The target is a cyclophilin domain protein from Campylobacter, possibly one domain of a longer chain. Its binding site combines aromatic side chains and prolines with two glutamates, and the binder is an antibody Fv.

Target sequence: MKIVFITQSGKVFATLNDSKISRDFYSLLPLKIELKDYAGAEKYAKLARPLDIRDEPSTDGKKGDISYFAPWGNFVIYYKNQPFYEGIIRLGRFDGDFNAVINSKNVEIKVVK

Starting Fv: VH: EVQLQQSGAELVKPGASVKLSCTASGFNIREEYIHWVKQRPEQGLEWIGRIFQFLDSRKYDPKFQGKATITADTSSNSAYLQLSSLTSEDTAVYYCSRWDYIDGYSYWGQGTLVTVSA VL: DIQMTQSPSSLSASLGGKVTITCKASQDIDDNVAWYQHKPGKGPRLLIHYTDDLAPGIPSRFSGSGSGRDYSFSISNLEPEDIATYYCLQSTSLSTFGGGTKLEIK

Predicted structure:
């Protein structure tokens, strides 16, 4: 599933996994969100509702991952690698350079048809 | 502010069991790993295990399988360590600890001394 | 499970000097190593996260390096406050402490 981030600096494309949780996230689009920073490693925004995490594996956080952190209900973008932690669930990845997203305070996320 | 308050010292007989408590304030224990660590003065630190209540997940070092049971109660914001079939080797200070999900920044309880004496 | 062999078990060094402590894992731990300082009467204090990332508020005279199975931790410009026991910790799926290194400063 293809998605796009609309930023002041341009469009940034990403690909969601074909998983139940990724389809659940996809169903929330379009979204306008304010990205906040945590610990110099991730950009995040709290979602209006929790995603369905049933049967979803926990993962690590690789640079360029788009993930959900279930304990806090956060949409997350990792821009620094970090180890495995229970409750990190990968939704997809950016297709290439994503600095325009990391450097933006507000983004809109839309489906790509 | 984040704090972990542990229960008081225990004096117990060999073969008995003991249950230690760790009560958190300043955060919700459901949302974080809570670790238990054993310290004997000449043996250093040993990781016992962790609980992640959000996913109802428990992990143990194999050396503590069958010895330790870690539980939590979200309503009291508390975690527990039960030690069974106590021997003199279980005489130690036991710490509970929270480790941050991103930067690993750690908060530690004050420790609970368990003394196993006949 | 994963064993962590920490060396040396004790060190004695001079103020302003430098020390290096090593840990060898029994298998590849993919940089999942942390370094802790432990002083009597206090809980352990995180110094280094994920091989070489300084924890918040930790001065740059503490450093870490390594990869695979082999990891190192160094303290430069030793200060009296650095008297402590130091531990490596691996956290791939379970966690394992190294045996510890007692540091004395003369």
């Amino acid at each position: 599933m293809k998605i796009v981030f609309i930023t002041q600096s341009g469009k940034v494309f990403a690909t969601l996994n074909d998983s139940k949780i990724s389809r659940d996230f996809y169903s929330l689009l379009p979204l306008k969100i304010e990205l906040k920073d945590y610990a110099g490693a991730e950009k995040y925004a709290k979602l209006a509702r929790p995603l369905d995490i049933r049967d979803e594996p926990s993962t690590d956080g690789k640079k360029g991952d788009i993930s959900y952190f279930a304990p806090w209900g956060n949409f997350v973008i990792y821009y620094k690698n970090q180890p495995f932690y229970e409750g990190i669930i990968r939704l997809g990845r950016f297709d290439g350079d994503f600095n325009a997203v990391i450097n933006s305070k507000n983004v809109e996320i839309k489906v790509v048809k | 502010e984040v704090q972990l308050q542990q229960s008081g010292a225990e004096l117990v007989k060999p073969g008995a069991s003991v249950k230690l408590s760790c009560t958190a304030s300043g955060f919700n224990i459901r949302e974080e790993y809570i670790h238990w660590v054993k310290q004997r003065p000449e043996q250093g630190l040993e990781w016992i295990g962790r609980i992640f209540q959000f996913l109802d997940s428990r992990k143990y070092d194999p050396k503590f399988q069958g010895k330790a049971t870690i539980t939590a109660d979200t309503s009291s914001n508390s975690a527990y360590l039960q030690l069974s079939s106590l021997t003199s080797e279980d005489t130690a200070v036991y710490y509970c600890s929270r480790w941050d999900y991103i930067d690993g920044y750690s908060y530690w309880g004050q420790g609970t001394l368990v003394t196993v004496s006949a | 499970d994963i064993q962590m062999t920490q060396s040396p078990s004790s060190l004695s060094a001079s103020l302003g000097g430098k020390v290096t402590i090593t840990c060898k894992a029994s298998q590849d731990i993919d940089d999942n190593v942390a370094w802790y300082q432990h002083k009597p009467g206090k809980g352990p204090r995180l110094l280094i996260h994920y091989t070489d990332d300084l924890a918040p508020g930790i001065p740059s005279r503490f450093s870490g390096s390594g990869s695979g199975r082999d990891y190192s931790f160094s303290i430069s410009n030793l200060e009296p406050e650095d008297i402590a026991t130091y531990y490596c910790l691996q956290s791939t799926s379970l966690s394992t402490f190294g045996g510890g290194t007692k540091l004395e400063i003369k």

Numbering is sequential along each chain. Binder residues carry VH or VL, and unprefixed residues belong to the target. Initially, VH Y101 sits among Y38, F69, W72, Y85 and I88, while the first two VH loops surround E86. All structures and binding outcomes here are computer predictions, not measurements. Each design is compared with the template, the best design so far.

## Design 1

VH F54→L replaces a CDR-H2 ring resting against I53, A70 and P71, while VH I102→L reshapes a CDR-H3 side chain touching Y38, A39, E42 and Q82. The pair is predicted to be strongly deleterious. No reliable pose emerges, so lost aromatic packing is only a possible cause.

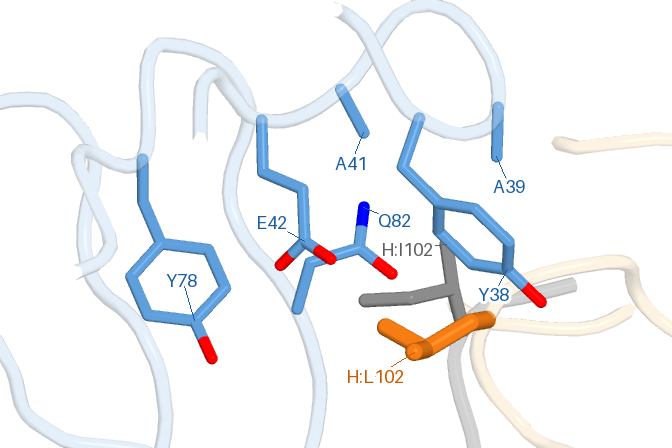
VH I102→L near Y38, A39, E42 and Q82, with the old side chain gray, the new one orange and target residues blue. Dashes in these pictures mark polar contacts in a single prediction; some don't hold up in repeat predictions, and the text doesn't count them.

## Design 2

VH F52→Y adds a hydroxyl to the CDR-H2 ring contacting P71, Y85 and E86, and VH I102→T puts a polar group beside Y38 and E42. The design is predicted to bind far worse. Its placement is uncertain; burying new hydroxyls may be costly, but neither swap can be singled out.

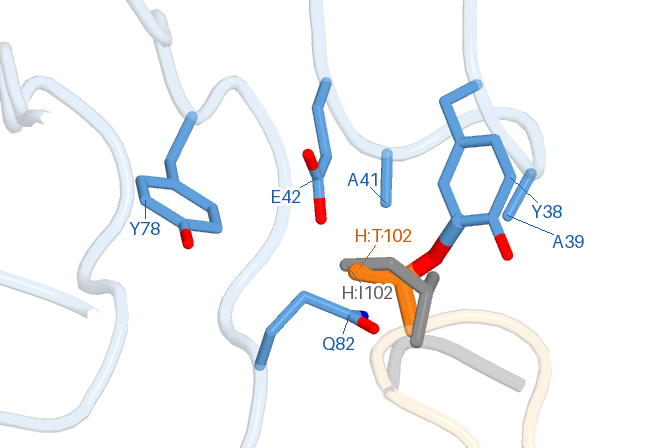
VH I102→T beside Y38, A39, E42 and Q82.

## Design 3

VH E31→I replaces a CDR-H1 glutamate lying against W72. The modelled interface improves, and this becomes the template. Isoleucine only grazes P71 and W72, and VH F52 loses its packing on Y85. The benefit may therefore come from removing a charge beside a nonpolar patch.

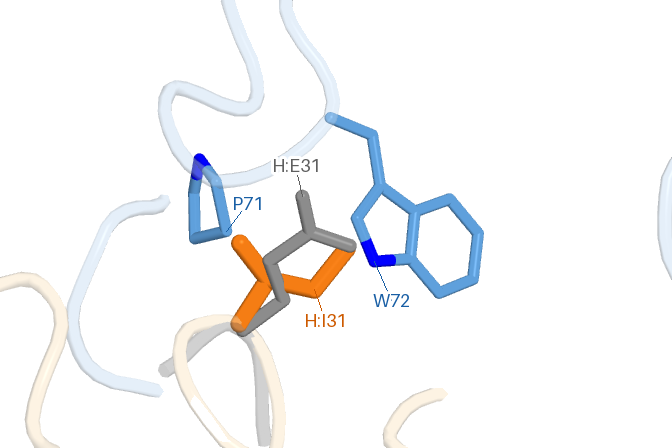
VH E31→I next to P71 and W72.

## Design 4

VH W99→R puts a positive charge in CDR-H3, where tryptophan just brushes Y85. The modelled interface deteriorates sharply. Arginine makes only glancing contact with F84 and Y85, and VH D100 stops packing against Y38, which suggests that the swap disturbs the loop.

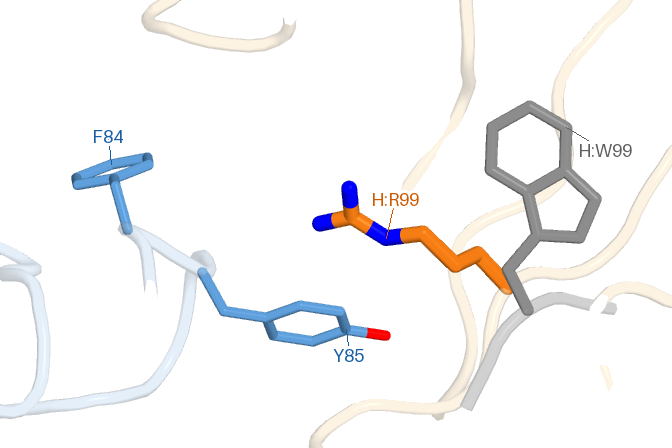
VH W99→R near F84 and Y85.

## Design 5

VH W99→R now comes with VH D103→S, which replaces a CDR-H3 aspartate touching A39. The combination is predicted to be beneficial, and both swaps enter the template. Serine lies against Y38, while arginine has no persistent target contact. VH F52 loses P71, and VH Y101 loses W72 and its hydrogen bond to E42, so the contacts do not explain the gain. Comparison with design 4 shows that serine helps when arginine is present, perhaps through the loop's charge or shape.

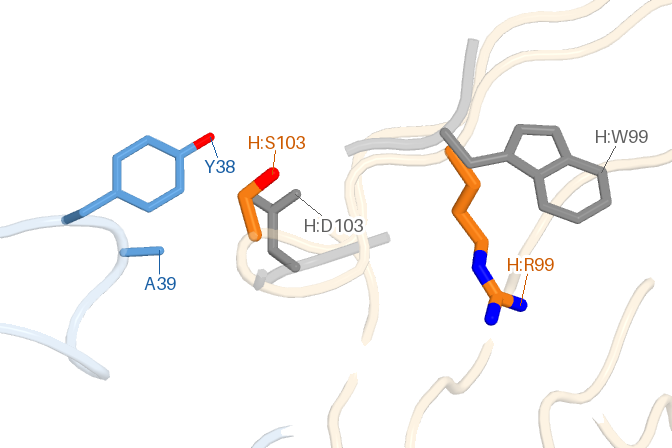
VH D103→S and VH W99→R, shown with Y38 and A39.

## Design 6

VH Y33→T removes a CDR-H1 ring from a residue that packs against and hydrogen bonds to Y85 and E86. VH D100→A removes a CDR-H3 carboxylate hydrogen bonded to Y38. Predicted binding is worse. Threonine retains only packing with E86, alanine scarcely reaches Y85, and neighboring contacts rearrange. The lost hydrogen bonds plausibly contribute, though the cost cannot be divided between the swaps.

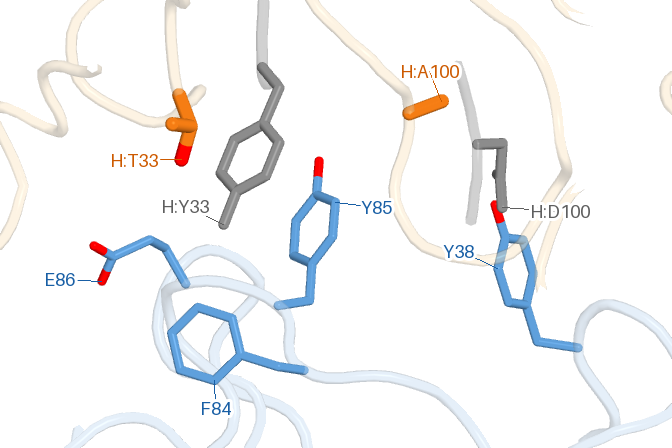
VH Y33→T and VH D100→A with Y38, Y85 and E86.

## Design 7

VH F52→L replaces the ring lying on Y85 and E86, while VL T51→A alters a CDR-L2 residue with no lasting target contact. The modelled interface deteriorates greatly. Leucine touches only E86, alanine stays clear of the target, and VH S103 loses Y38. Hydrogen bonds gained by VH I31 and VH Y101 do not compensate. Leucine may cover this surface less well than a flat ring, although an indirect VL effect remains possible.

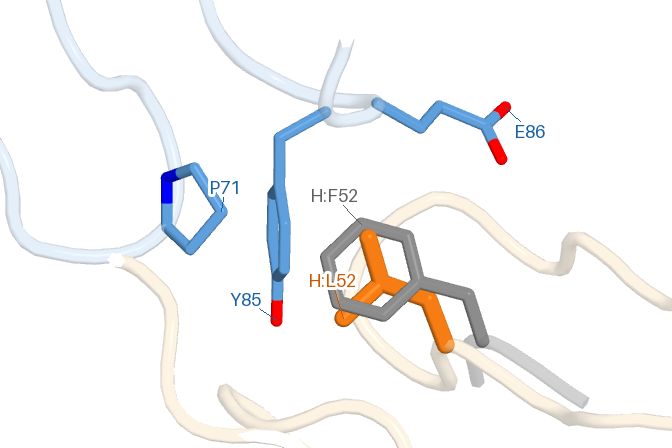
VH F52→L beside P71, Y85 and E86.

## Design 8

VH Y101→L changes a CDR-H3 residue that touches P83 and Y85 in the current template. VL Y50→F removes the hydroxyl from a CDR-L2 ring spanning N81, Q82 and P83. Together they are predicted to be deleterious. Leucine keeps both partners, but phenylalanine keeps only P83, and VH S103 loses Y38. Reduced coverage of the target loop may account for part of the decline.

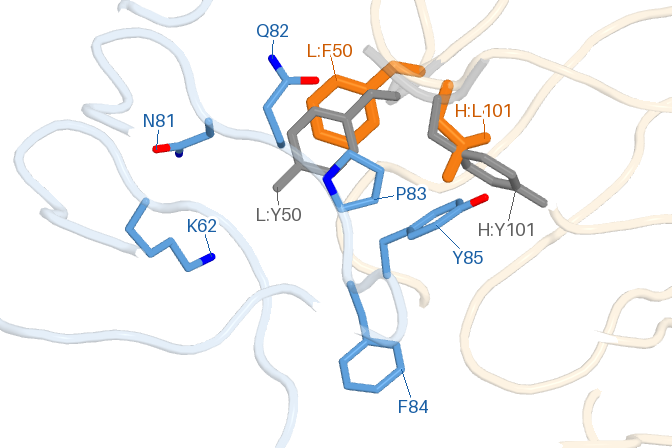
VH Y101→L and VL Y50→F near N81, Q82, P83 and Y85.

## Design 9

VH I102→G deletes a side chain touching Y38 and Q82. VL D30→P replaces a CDR-L1 aspartate that forms a salt bridge with K62 but lies near the like charge of D60. The design is predicted to bind better and becomes the template.

Glycine makes only light contact, and proline none that persists. VH Y101 gains packing and a backbone hydrogen bond with Y38, and VH F52 regains P71, though VH Y33 and VH D100 each lose a hydrogen bond. Glycine may let its neighbor settle against the target, while proline may relieve repulsion or stiffen its loop. Their contributions are not separated.

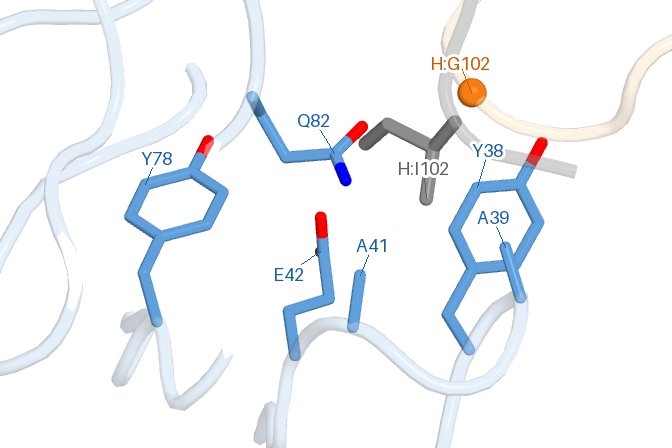
VH I102→G with Y38, A39, E42 and Q82.

## Design 10

VH Y33→F removes the hydroxyl bonded to the backbone of E86. VL Y50→V shortens a residue that hydrogen bonds to Q82 and rests on P83. Predicted binding is much worse, with no dependable pose to inspect. Neither replacement can make the original side-chain hydrogen bond, which is one plausible cause.

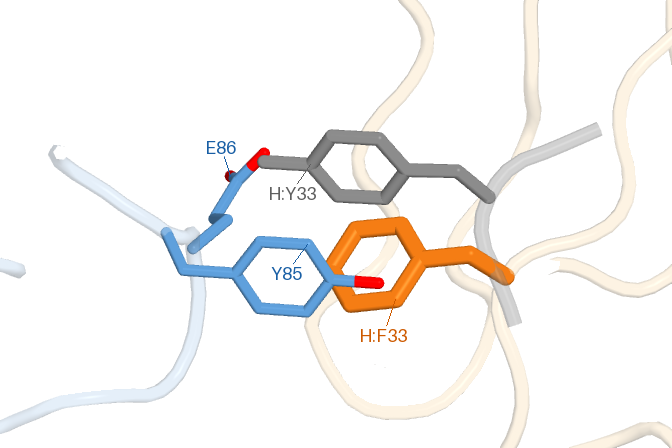
VH Y33→F beside Y85 and E86.

## Design 11

VH R99→W and VH S103→D restore two starting residues. In the template, the arginine lightly touches Y85, and the serine skims Y38 and A39. The reversal is predicted to be highly deleterious and yields no trustworthy pose. Since the replaced residues touch so little, they may act through the conformation or charge of CDR-H3.

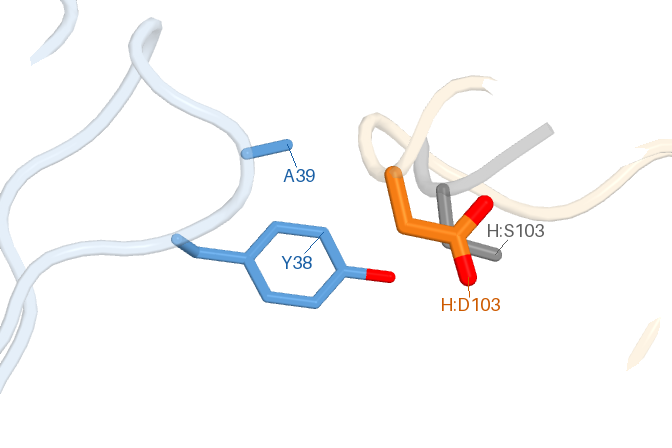
VH S103→D near Y38 and A39.

## Design 12

VH Y101→W enlarges the ring nestled among Y38, F69, W72, Y85 and I88 and hydrogen bonded to E42 and Y78. VH S103→I adds bulk where serine grazes Y38 and A39. The design is predicted to bind far worse, and its position is unresolved. Tryptophan lacks the hydroxyl and may crowd the pocket, but isoleucine could also contribute.

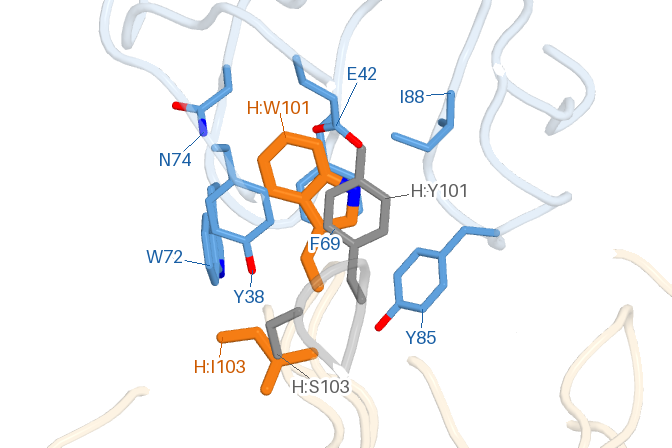
VH Y101→W and VH S103→I with Y38, E42, F69, W72 and Y85.

## Design 13

VH Y33→K replaces the tyrosine lying over Y85 and E86, and VH S103→I again alters the light contact with Y38 and A39. The modelled interface deteriorates markedly. Lysine touches Y85 and forms a salt bridge with E86, VH R99 gains a backbone hydrogen bond to Y85, and isoleucine hardly meets Y38. A charge pair may be a poor substitute for tyrosine's ring and its bond to the target backbone, though the second swap clouds that inference.

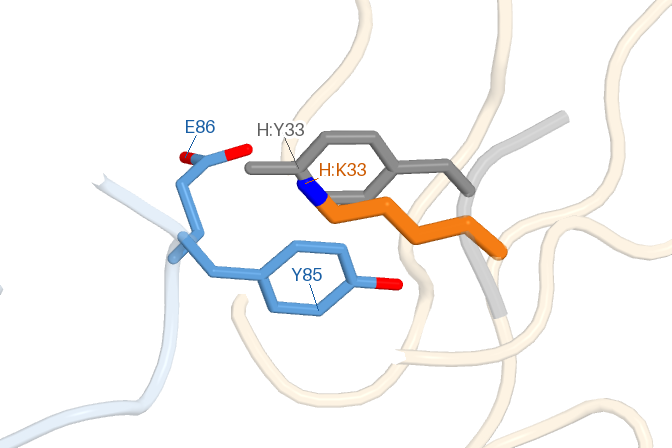
VH Y33→K next to Y85 and E86.

## Design 14

VH Y33→V shrinks the same tyrosine over Y85 and E86, while VH L55→N makes a CDR-H2 contact with E86 polar. The pair is predicted to be strongly deleterious. Valine touches both partners but lacks the hydrogen bond, and asparagine only brushes S58 and E86. Despite contacts gained by VH R50 and VH R99, the fit around E86 is probably poorer.

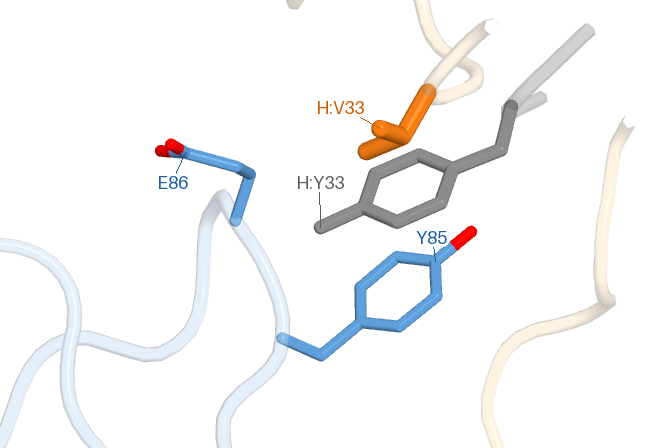
VH Y33→V with Y85 and E86.

## Design 15

VH I31→E returns a charge to the edge of P71 and W72, and VH Y33→T removes the ring over Y85 and E86. Predicted binding is far worse. Glutamate finds no stable contact, while threonine keeps the packing without the bond to the E86 backbone. Both swaps may cost something, consistent with designs 3 and 6.

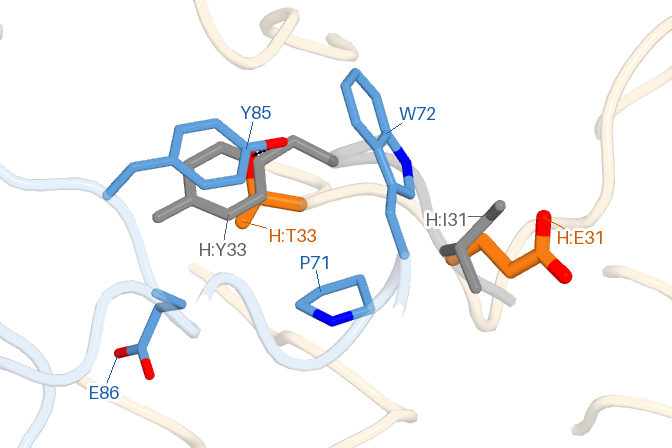
VH Y33→T and VH I31→E near P71, W72, Y85 and E86.

## What the predictions favor

Design 9 is the best overall and is predicted to bind far better than the starting Fv. It carries VH E31→I, VH W99→R, VH I102→G, VH D103→S and VL D30→P.

Final Fv: VH: EVQLQQSGAELVKPGASVKLSCTASGFNIRIEYIHWVKQRPEQGLEWIGRIFQFLDSRKYDPKFQGKATITADTSSNSAYLQLSSLTSEDTAVYYCSRRDYGSGYSYWGQGTLVTVSA VL: DIQMTQSPSSLSASLGGKVTITCKASQDIPDNVAWYQHKPGKGPRLLIHYTDDLAPGIPSRFSGSGSGRDYSFSISNLEPEDIATYYCLQSTSLSTFGGGTKLEIK

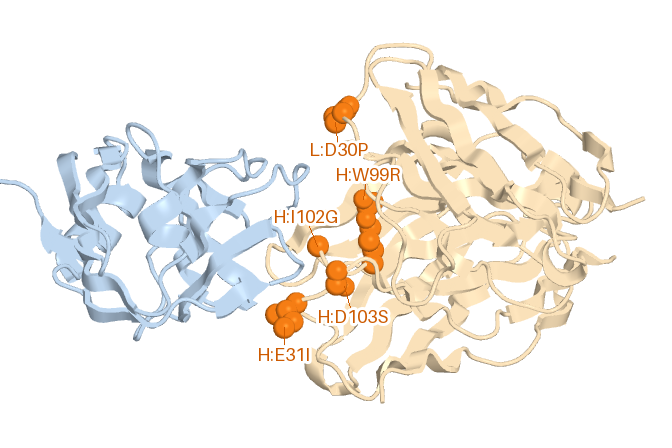
The final complex, with the target pale blue, the binder pale orange and side chains that differ from the start as orange spheres.

The final interface is confidently modelled, and its main contacts come from unchanged residues. The predictions favor tyrosine at VH 101, filling the aromatic pocket and hydrogen bonding to Y38, E42 and Y78. Around E86, they favor tyrosine at VH 33 to reach the backbone, VH R50 for a salt bridge, VH S57 for a hydrogen bond and VH L55 for packing. The rings of VH F52 and VH F54 cover P71, while VL Y50 bonds to Q82 and joins VL N32 against P83.

At the margins, the predictions favor a nonpolar residue at VH 31, arginine at VH 99 together with serine at VH 103, and glycine at VH 102 together with proline at VL 30. They disfavor introducing that arginine alone or restoring the starting residues at VH 99 and 103. They also disfavor replacing the main aromatic contacts, even with other rings, although every such swap comes with a second one that may share the cost.